# Tuning a nanobody against HutD, side chain by side chain

The target is the HutD protein from Alphaproteobacteria: MSDASFTPLPPESFRRTPWKNGGGVTIDIADAYREGAAPGSWEGMIWRFGRTSIVAPGPFSDLTGYERLQLVIAGSGLVLETPAGEIDLRSPSKPVRYDGGTPIVSRLENGPVEVVNLIADRTLCEIDLIVTDAGHATKLRAGLHVVYAPHIAFAGSCGASSFCMDTGHALLIETKDFVTLGAETGLAIVASIIPRSAAP

The starting binder is a nanobody: QVQLQESGGGLVQAGGSLRLSCAASGIITNIQLMAWYRQTPGKQRERIAIIWGSGSISYVDSVKGRFTISRDDAKNTMYLQMNSLIPEDTAVYYCNLARNSGGDAEEFWGRGTQVTVSS

Predicted starting complex, target first:
Amino acid sequence: MSDASFTPLPPESFRRTPWKNGGGVTIDIADAYREGAAPGSWEGMIWRFGRTSIVAPGPFSDLTGYERLQLVIAGSGLVLETPAGEIDLRSPSKPVRYDGGTPIVSRLENGPVEVVNLIADRTLCEIDLIVTDAGHATKLRAGLHVVYAPHIAFAGSCGASSFCMDTGHALLIETKDFVTLGAETGLAIVASIIPRSAAP
Amino acid sequence: QVQLQESGGGLVQAGGSLRLSCAASGIITNIQLMAWYRQTPGKQRERIAIIWGSGSISYVDSVKGRFTISRDDAKNTMYLQMNSLIPEDTAVYYCNLARNSGGDAEEFWGRGTQVTVSS
């Protein structure tokens, strides 16, 4: 029960990848790759949680084989156009889930946005993405959980342990059992990664 | 490299029709979509019609029922049939192609063609 482990992820530990055209930066907060793969690319990626700016409308990369969760954390008016209709991210309050192989072109109705993405190999991982803030409790399944404070400091509890995170910091929680994450102050994004290959 | 060349723009009276063409040349593989955009002075470029790699088609509401996007794969050419034109359709129309190259999206643009609808 008390076997949860806590690994601080300060901003200096994030992998920062400037775009080749100089128009933006992708920030990888936490990720996992198959042995021998080059971190920062999508080849060999098992899962990735990161932050990026969308400063112009345009097509998304084809991530066939992956599931994707996306949340707007700054700005408003993001819409994803797909062959089957629109995915609405205009209001930055709720994550959207979609297949990574879905053809997408973005539309920006109110200028640039910043987003977080949780992307995972659908055969290896089950994923979830939530927002939590003061007064809320979230049940976390056995697995990996990245708690990220993008805008304000976050204080919370996980089981019997308490923790504080400065703005821009993340915390990796690994737990073998269900545990309750309590939000005491601030706001955090919780990215959950549950390995499928651990089935009994 | 992909190169796109629009043609078929011009001056037309309200209620009239035009057909725009976009000829694509170069190495054209792994197409995610082709699209028409338009832009009026002082405004952001607007995507108005998409033909997806699957063959599915999307339009914005302001052109539905009046504009028809189509594609001739043998000629590597996309078309926009514009009917029942109104002065608000006056814009520079741009052809756009997006493809996946090594997992990364690439985007290509034509130089644009002017459409002017007189009242």

The site spans HutD's Pro59–Asp62 loop and two stretches of mixed strand and loop, Glu81–Pro83 and Pro103–Ser106. The nanobody's CDR3 lies along the first, while its CDR2 residue Trp52 covers the other two and its framework Arg47 forms a salt bridge with HutD's Glu81.

All structures and binding changes here are computational predictions, not laboratory measurements. Each round mutates the incumbent, the best nanobody so far. Numbering runs sequentially along each chain, without an antibody scheme.

## Round 1

What does Ser58→Arg + Asn100→His do? Ser58 in CDR2 grazes HutD's Thr82, and Asn100 in CDR3 rests against HutD's Asp62.

Predicted binding is about unchanged, so the starting design stays. His100 hydrogen-bonds to the backbone of HutD's Phe60 and Arg58 only skims the surface, with no evident net benefit.

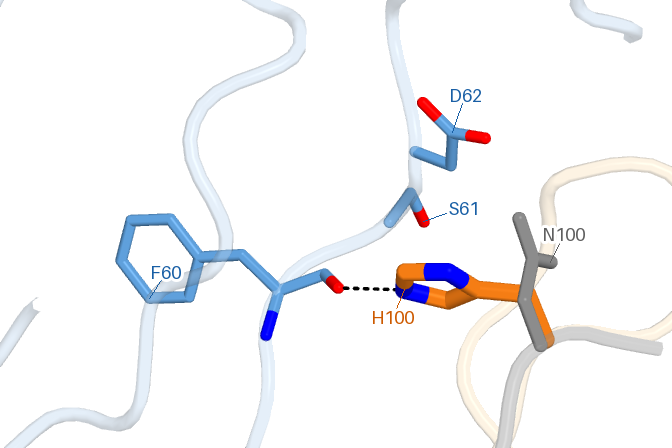
Asn100→His, with the old side chain gray, the new one orange, and HutD's Phe60, Ser61 and Asp62 blue. The close-ups each come from a single predicted structure, whose polar contacts are dashed; only those that persist from model to model count as bonds in the text.

## Round 2

How about Leu33→Tyr + Ser54→Asp + Ala105→Val? Leu33 in CDR1 sits on HutD's Val105, Ser54 in CDR2 brushes its Pro83, and Ala105 in CDR3 meets its Pro59.

The trio is expected to hurt badly. Tyr33 additionally reaches HutD's Pro59, the new valine adds HutD's Ser61, and Asp54 remains peripheral. These contacts do not explain the loss.

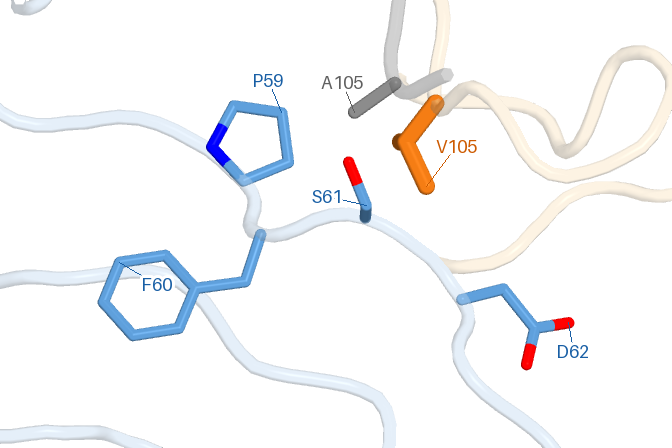
Ala105→Val beside HutD's Pro59, Phe60, Ser61 and Asp62.

## Round 3

What comes of Gln32→Arg + Ser56→Ala + Ala105→Val? Gln32 in CDR1 hydrogen-bonds to the backbone of HutD's Phe60, Ser56 in CDR2 grazes its Pro83, and Ala105 touches its Pro59.

Little difference is expected, and the incumbent holds. Arg32 makes a salt bridge with HutD's Asp62 and Ala56 settles against its Pro83, but the hydrogen bonds to its Phe60 and Ser61 disappear. Gains and losses may cancel.

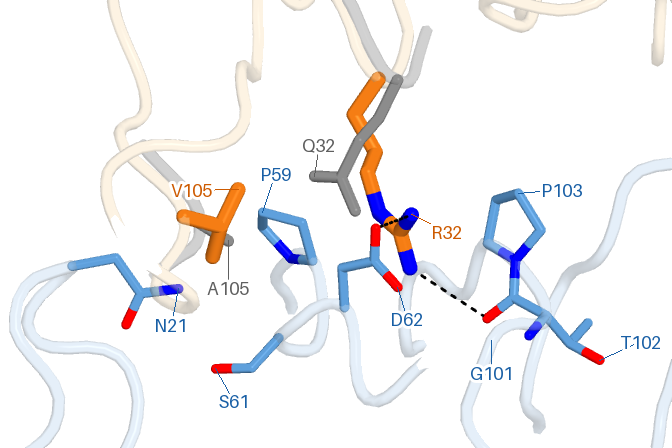
Gln32→Arg + Ala105→Val with HutD's Pro59, Asp62, Thr102 and Pro103.

## Round 4

Where does Ile57→Thr + Ser58→Lys + Asn100→Lys lead? Ile57 in CDR2 has no lasting contact, Ser58 just reaches HutD's Thr82, and Asn100 leans on its Asp62.

This set is expected to hurt. Lys100 gains a salt bridge with HutD's Asp62, while Thr57 and Lys58 engage little or nothing. Perhaps the charge pair cannot repay the cost of shedding water, though any of the three could be responsible.

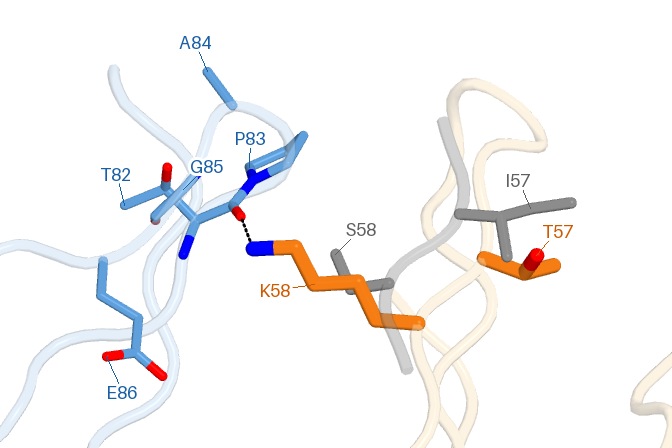
Ile57→Thr + Ser58→Lys with HutD's Thr82–Glu86 stretch.

## Round 5

What happens with Ser54→Lys + Ser58→Arg + Ala98→Leu? The serines lightly touch HutD's Pro83 and Thr82, respectively, and Ala98 in CDR3 lies against its Pro59.

Together they are expected to hurt severely, and the nanobody can no longer be placed reliably. Arg58 was tolerated in round 1, which casts suspicion on the lysine or on crowding by the leucine.

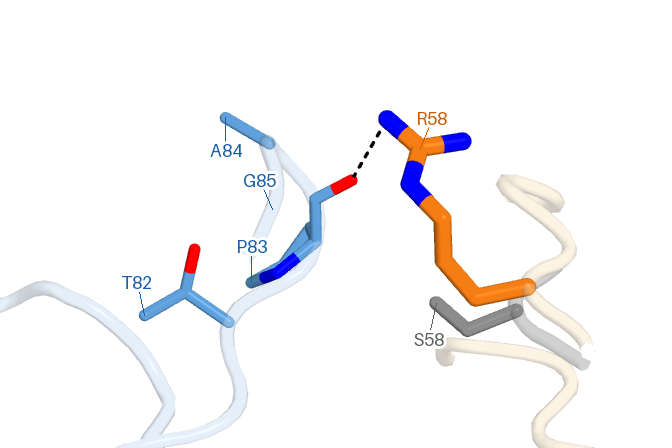
Ser58→Arg with HutD's Thr82, Pro83, Ala84 and Gly85.

## Round 6

How does Ile50→His + Ser58→Tyr fare? Both CDR2 residues make only glancing contact, Ile50 with HutD's Glu81 and Val105, and Ser58 with its Thr82.

The pair is expected to hurt a great deal, even though Tyr58 lies against HutD's Glu81 and hydrogen-bonds to its Arg107. The contacts offer no explanation, but polar histidine may be a poor substitute for isoleucine here.

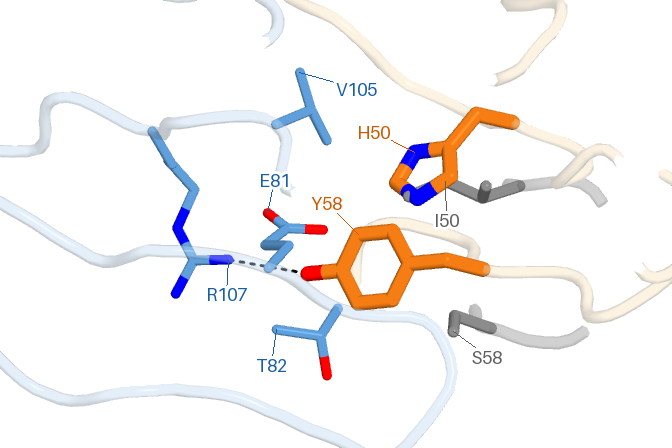
Ile50→His + Ser58→Tyr near HutD's Glu81, Thr82, Val105 and Arg107.

## Round 7

What about Asn100→Arg + Ala105→Val + Glu107→Gln, all in CDR3? Asn100 contacts HutD's Asp62, and the other two rest on its Pro59.

These mutations are expected to hurt, leaving the starting design in place. Arg100 forms a salt bridge with HutD's Asp62, but the binder's Trp52 and Ala98 lose their packing against HutD's Ile104 and Pro59, respectively. As in round 4, this charge pair seems insufficient.

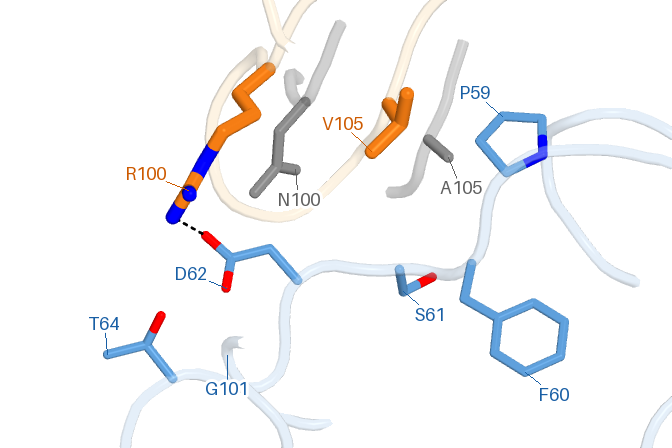
Asn100→Arg + Ala105→Val along HutD's Pro59–Asp62 loop.

## Round 8

What follows from Gln32→Glu + Leu33→Tyr + Gly103→Arg? Gln32 bonds to the backbone of HutD's Phe60, Leu33 covers its Val105, and the backbone of Gly103 in CDR3 hydrogen-bonds to its Ser61.

The combination is expected to help, and it becomes the incumbent. Arg103 lies against HutD's Trp42, Asp62, Leu63 and Tyr66, hydrogen-bonding to the target backbone at Asp62 and Thr64. Glu32 shifts to HutD's Pro103 and Ile104, Tyr33 spans its Pro59 and Val105, and the binder's Asn100 lets go of Asp62.

Arginine's long chain and flat, hydrogen-donating tip plausibly suit a patch of aromatic rings and backbone oxygens, although this round cannot divide the credit.

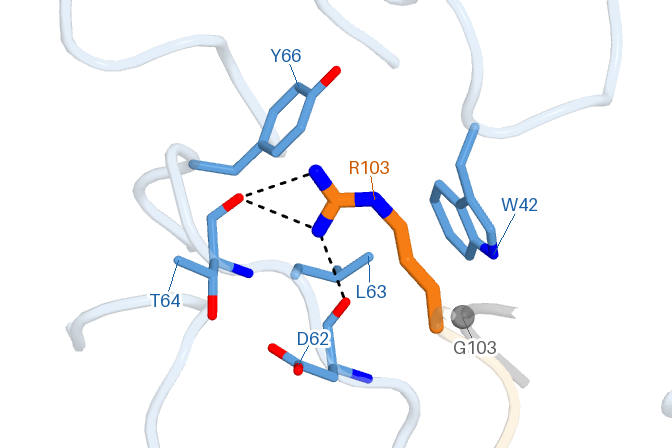
Gly103→Arg with HutD's Trp42, Asp62, Leu63, Thr64 and Tyr66.

## Round 9

What is the effect of Glu32→Leu + Ala105→Val? Glu32 touches HutD's Pro103 and hydrogen-bonds to its Ile104 backbone, while Ala105 sits on its Pro59.

This pair is expected to help, and both mutations carry forward. Leu32 keeps the proline contact without the hydrogen bond. The valine stays on HutD's Pro59 as the binder's Ala98 eases away. Nonpolar side chains probably suit these proline rings, and removing a negative charge may also contribute.

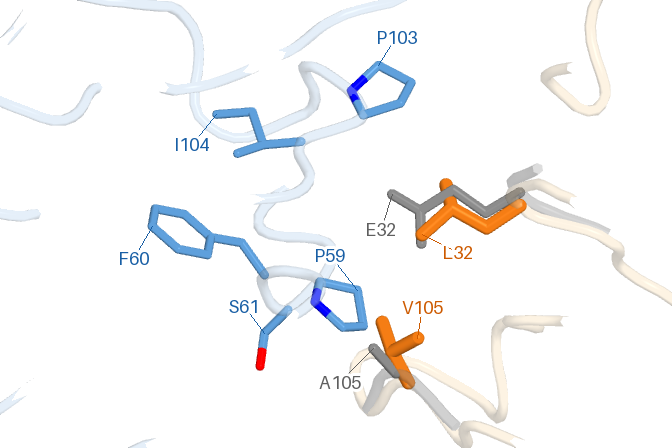
Glu32→Leu + Ala105→Val with HutD's Pro59, Pro103 and Ile104.

## Round 10

How does the design respond to Tyr33→Ser + Arg103→Ser? Tyr33 bridges HutD's Pro59 and Val105, and Arg103 occupies the patch around its Trp42 and Tyr66.

The serines are expected to hurt greatly, and no dependable binding arrangement emerges. They are probably too short to reach across either surface.

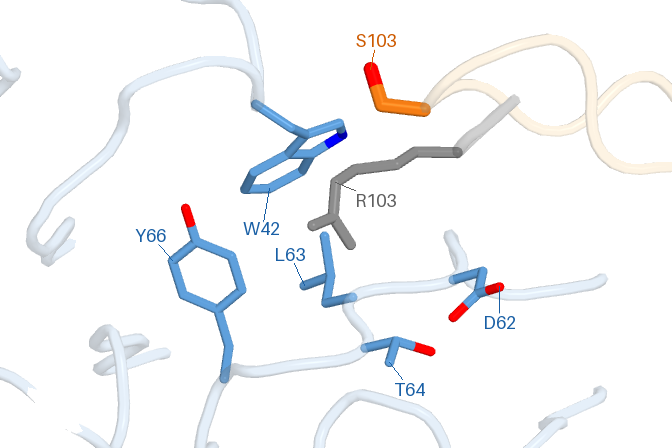
Arg103→Ser with HutD's Trp42, Asp62 and Tyr66.

## Round 11

And Ser54→Asp + Arg103→Gly? Ser54 skims HutD's Pro83, while Arg103 contacts its Trp42, Tyr66 and Asp62–Thr64 loop.

This is expected to hurt sharply, again leaving the nanobody's placement uncertain. Losing the arginine is a likely cause, but Asp54 also featured in round 2's large drop.

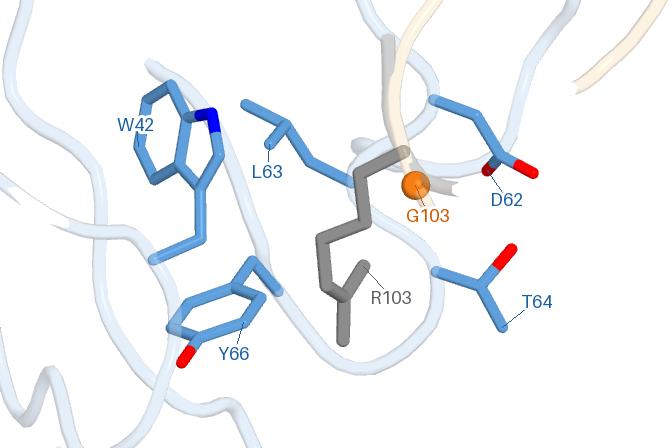
Arg103→Gly with HutD's Trp42, Tyr66 and Asp62–Thr64 loop.

## Round 12

What does Ala98→Ile + Arg103→Tyr + Val105→Trp bring? The binder's Ala98 grazes HutD's Pro59, its Val105 rests on that same ring, and Arg103 holds the target's Asp62–Thr64 loop.

The set is expected to hurt heavily. Ile98 and Trp105 both meet HutD's Pro59, but the binder's Tyr33 and Glu107 lose it, suggesting crowding. Tyr103 still touches HutD's Trp42 but lacks arginine's bonds to Asp62 and Thr64.

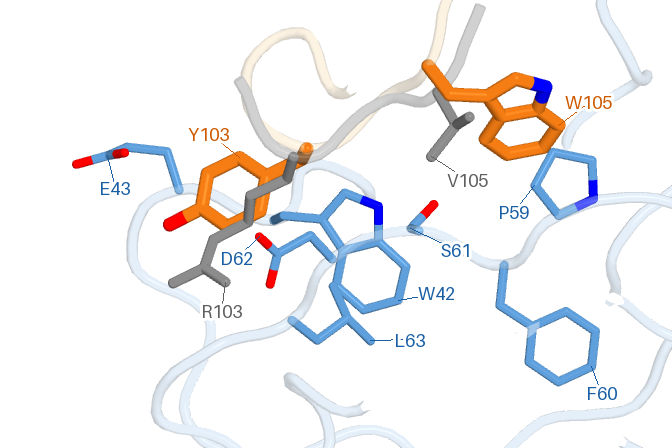
Arg103→Tyr + Val105→Trp with HutD's Trp42, Pro59, Phe60 and Asp62.

## Round 13

What changes with Ser56→Ile + Arg103→Lys? In the incumbent, Ser56 lies against HutD's Pro83, and Arg103 against its Trp42, Asp62, Leu63 and Tyr66.

Although the charge is preserved, the swap is expected to hurt badly. Ile56 retains the proline contact. Lys103 reaches HutD's Trp42 and bonds to the loop backbone, but no longer packs against Asp62, Leu63 or Tyr66. Arginine's shape therefore seems to matter, though the isoleucine may share the blame.

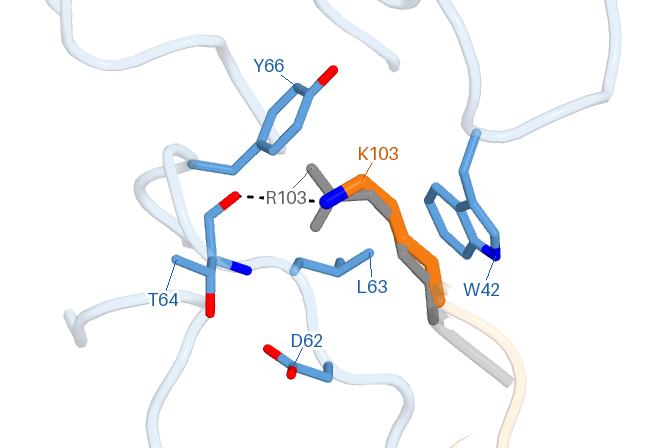
Arg103→Lys with HutD's Trp42, Asp62, Leu63, Thr64 and Tyr66.

## Round 14

How does Leu32→Gly + Arg103→Thr + Asp104→Ala play out? Leu32 touches HutD's Pro103, Arg103 fills the patch beside its Trp42, and Asp104 in CDR3 forms a salt bridge with its Lys20.

These changes are expected to hurt severely, with no trustworthy model of the complex. Shortening three contacting side chains probably removes too much of the interface.

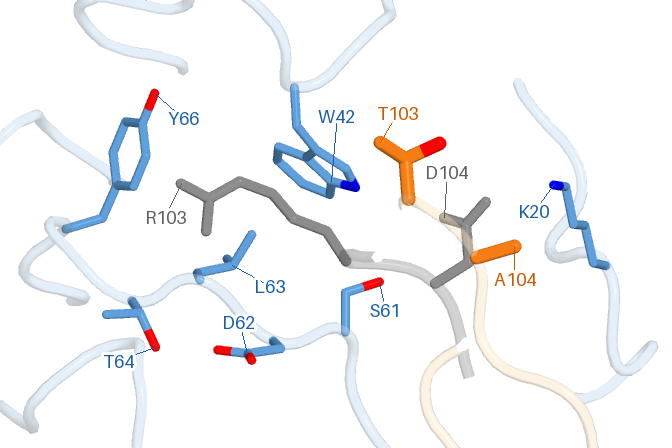
Arg103→Thr + Asp104→Ala, laid onto the incumbent's pose, with HutD's Lys20, Trp42, Asp62 and Tyr66.

## Round 15

What results from Tyr33→Asn + Val105→Thr? Both binder residues rest on HutD's Pro59, and Tyr33 also covers the target's own Val105.

The pair is expected to hurt a lot, so the incumbent stands. Thr105 keeps its contact with HutD's Pro59 and hydrogen-bonds to that backbone. However, Asn33 hardly reaches the target, and the binder's Arg47 loses its bond to HutD's Ser106. The new hydrogen bond apparently cannot offset these losses.

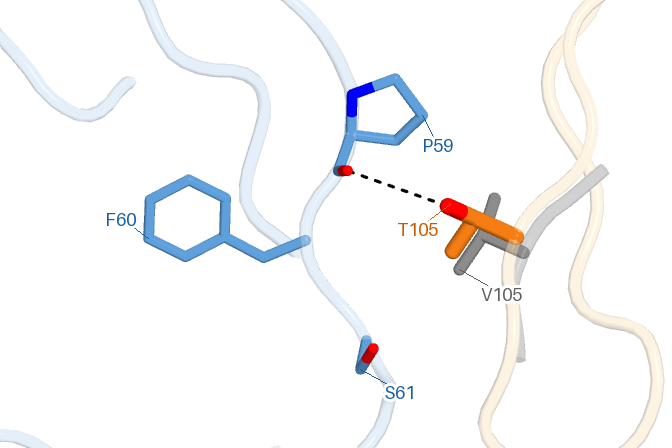
Val105→Thr beside HutD's Pro59, Phe60 and Ser61.

## What HutD wants from a binder

The best design comes from round 9 and is predicted to bind far better than the start, with a confidently modelled interface. It carries Gln32→Leu + Leu33→Tyr + Gly103→Arg + Ala105→Val.

Its sequence is: QVQLQESGGGLVQAGGSLRLSCAASGIITNILYMAWYRQTPGKQRERIAIIWGSGSISYVDSVKGRFTISRDDAKNTMYLQMNSLIPEDTAVYYCNLARNSGRDVEEFWGRGTQVTVSS

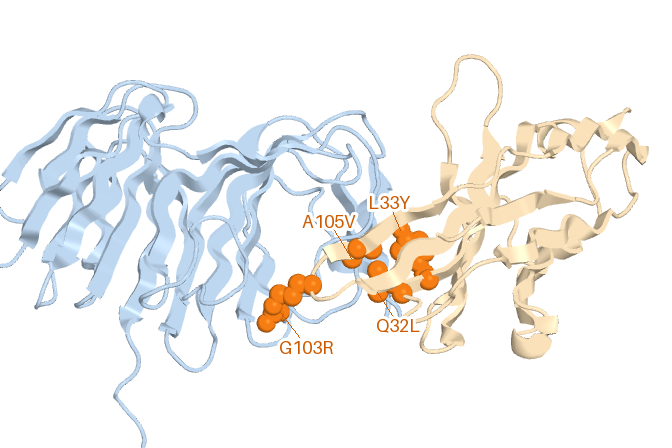
The final complex, with HutD pale blue, the nanobody pale orange, and side chains that differ from the start as orange spheres.

The predictions favor arginine at binder position 103, where it meets HutD's Trp42 and Tyr66 and bonds to the neighboring loop backbone. Every variant that replaces it fares much worse, even with lysine, although each also carries other mutations.

They also favor nonpolar or aromatic side chains on the target's prolines: Leu32 on HutD's Pro103, and Tyr33 and the binder's Val105 on HutD's Pro59, alongside the binder's Glu107. Context matters, since that tyrosine and valine also appear in losing designs. The binder's Trp52 supplies broad packing, Ser56 meets HutD's Pro83, and Arg47 and Asp104 pair with HutD's Glu81 and Lys20. None of these is tested individually.

The predictions argue against small polar residues at binder position 33, bulky additions at 98 and 105, and charges at 54, though always on evidence from combined mutations. Variants with larger side chains at 58, or new salt bridges to HutD's Asp62 from 32 or 100, bring no predicted gain.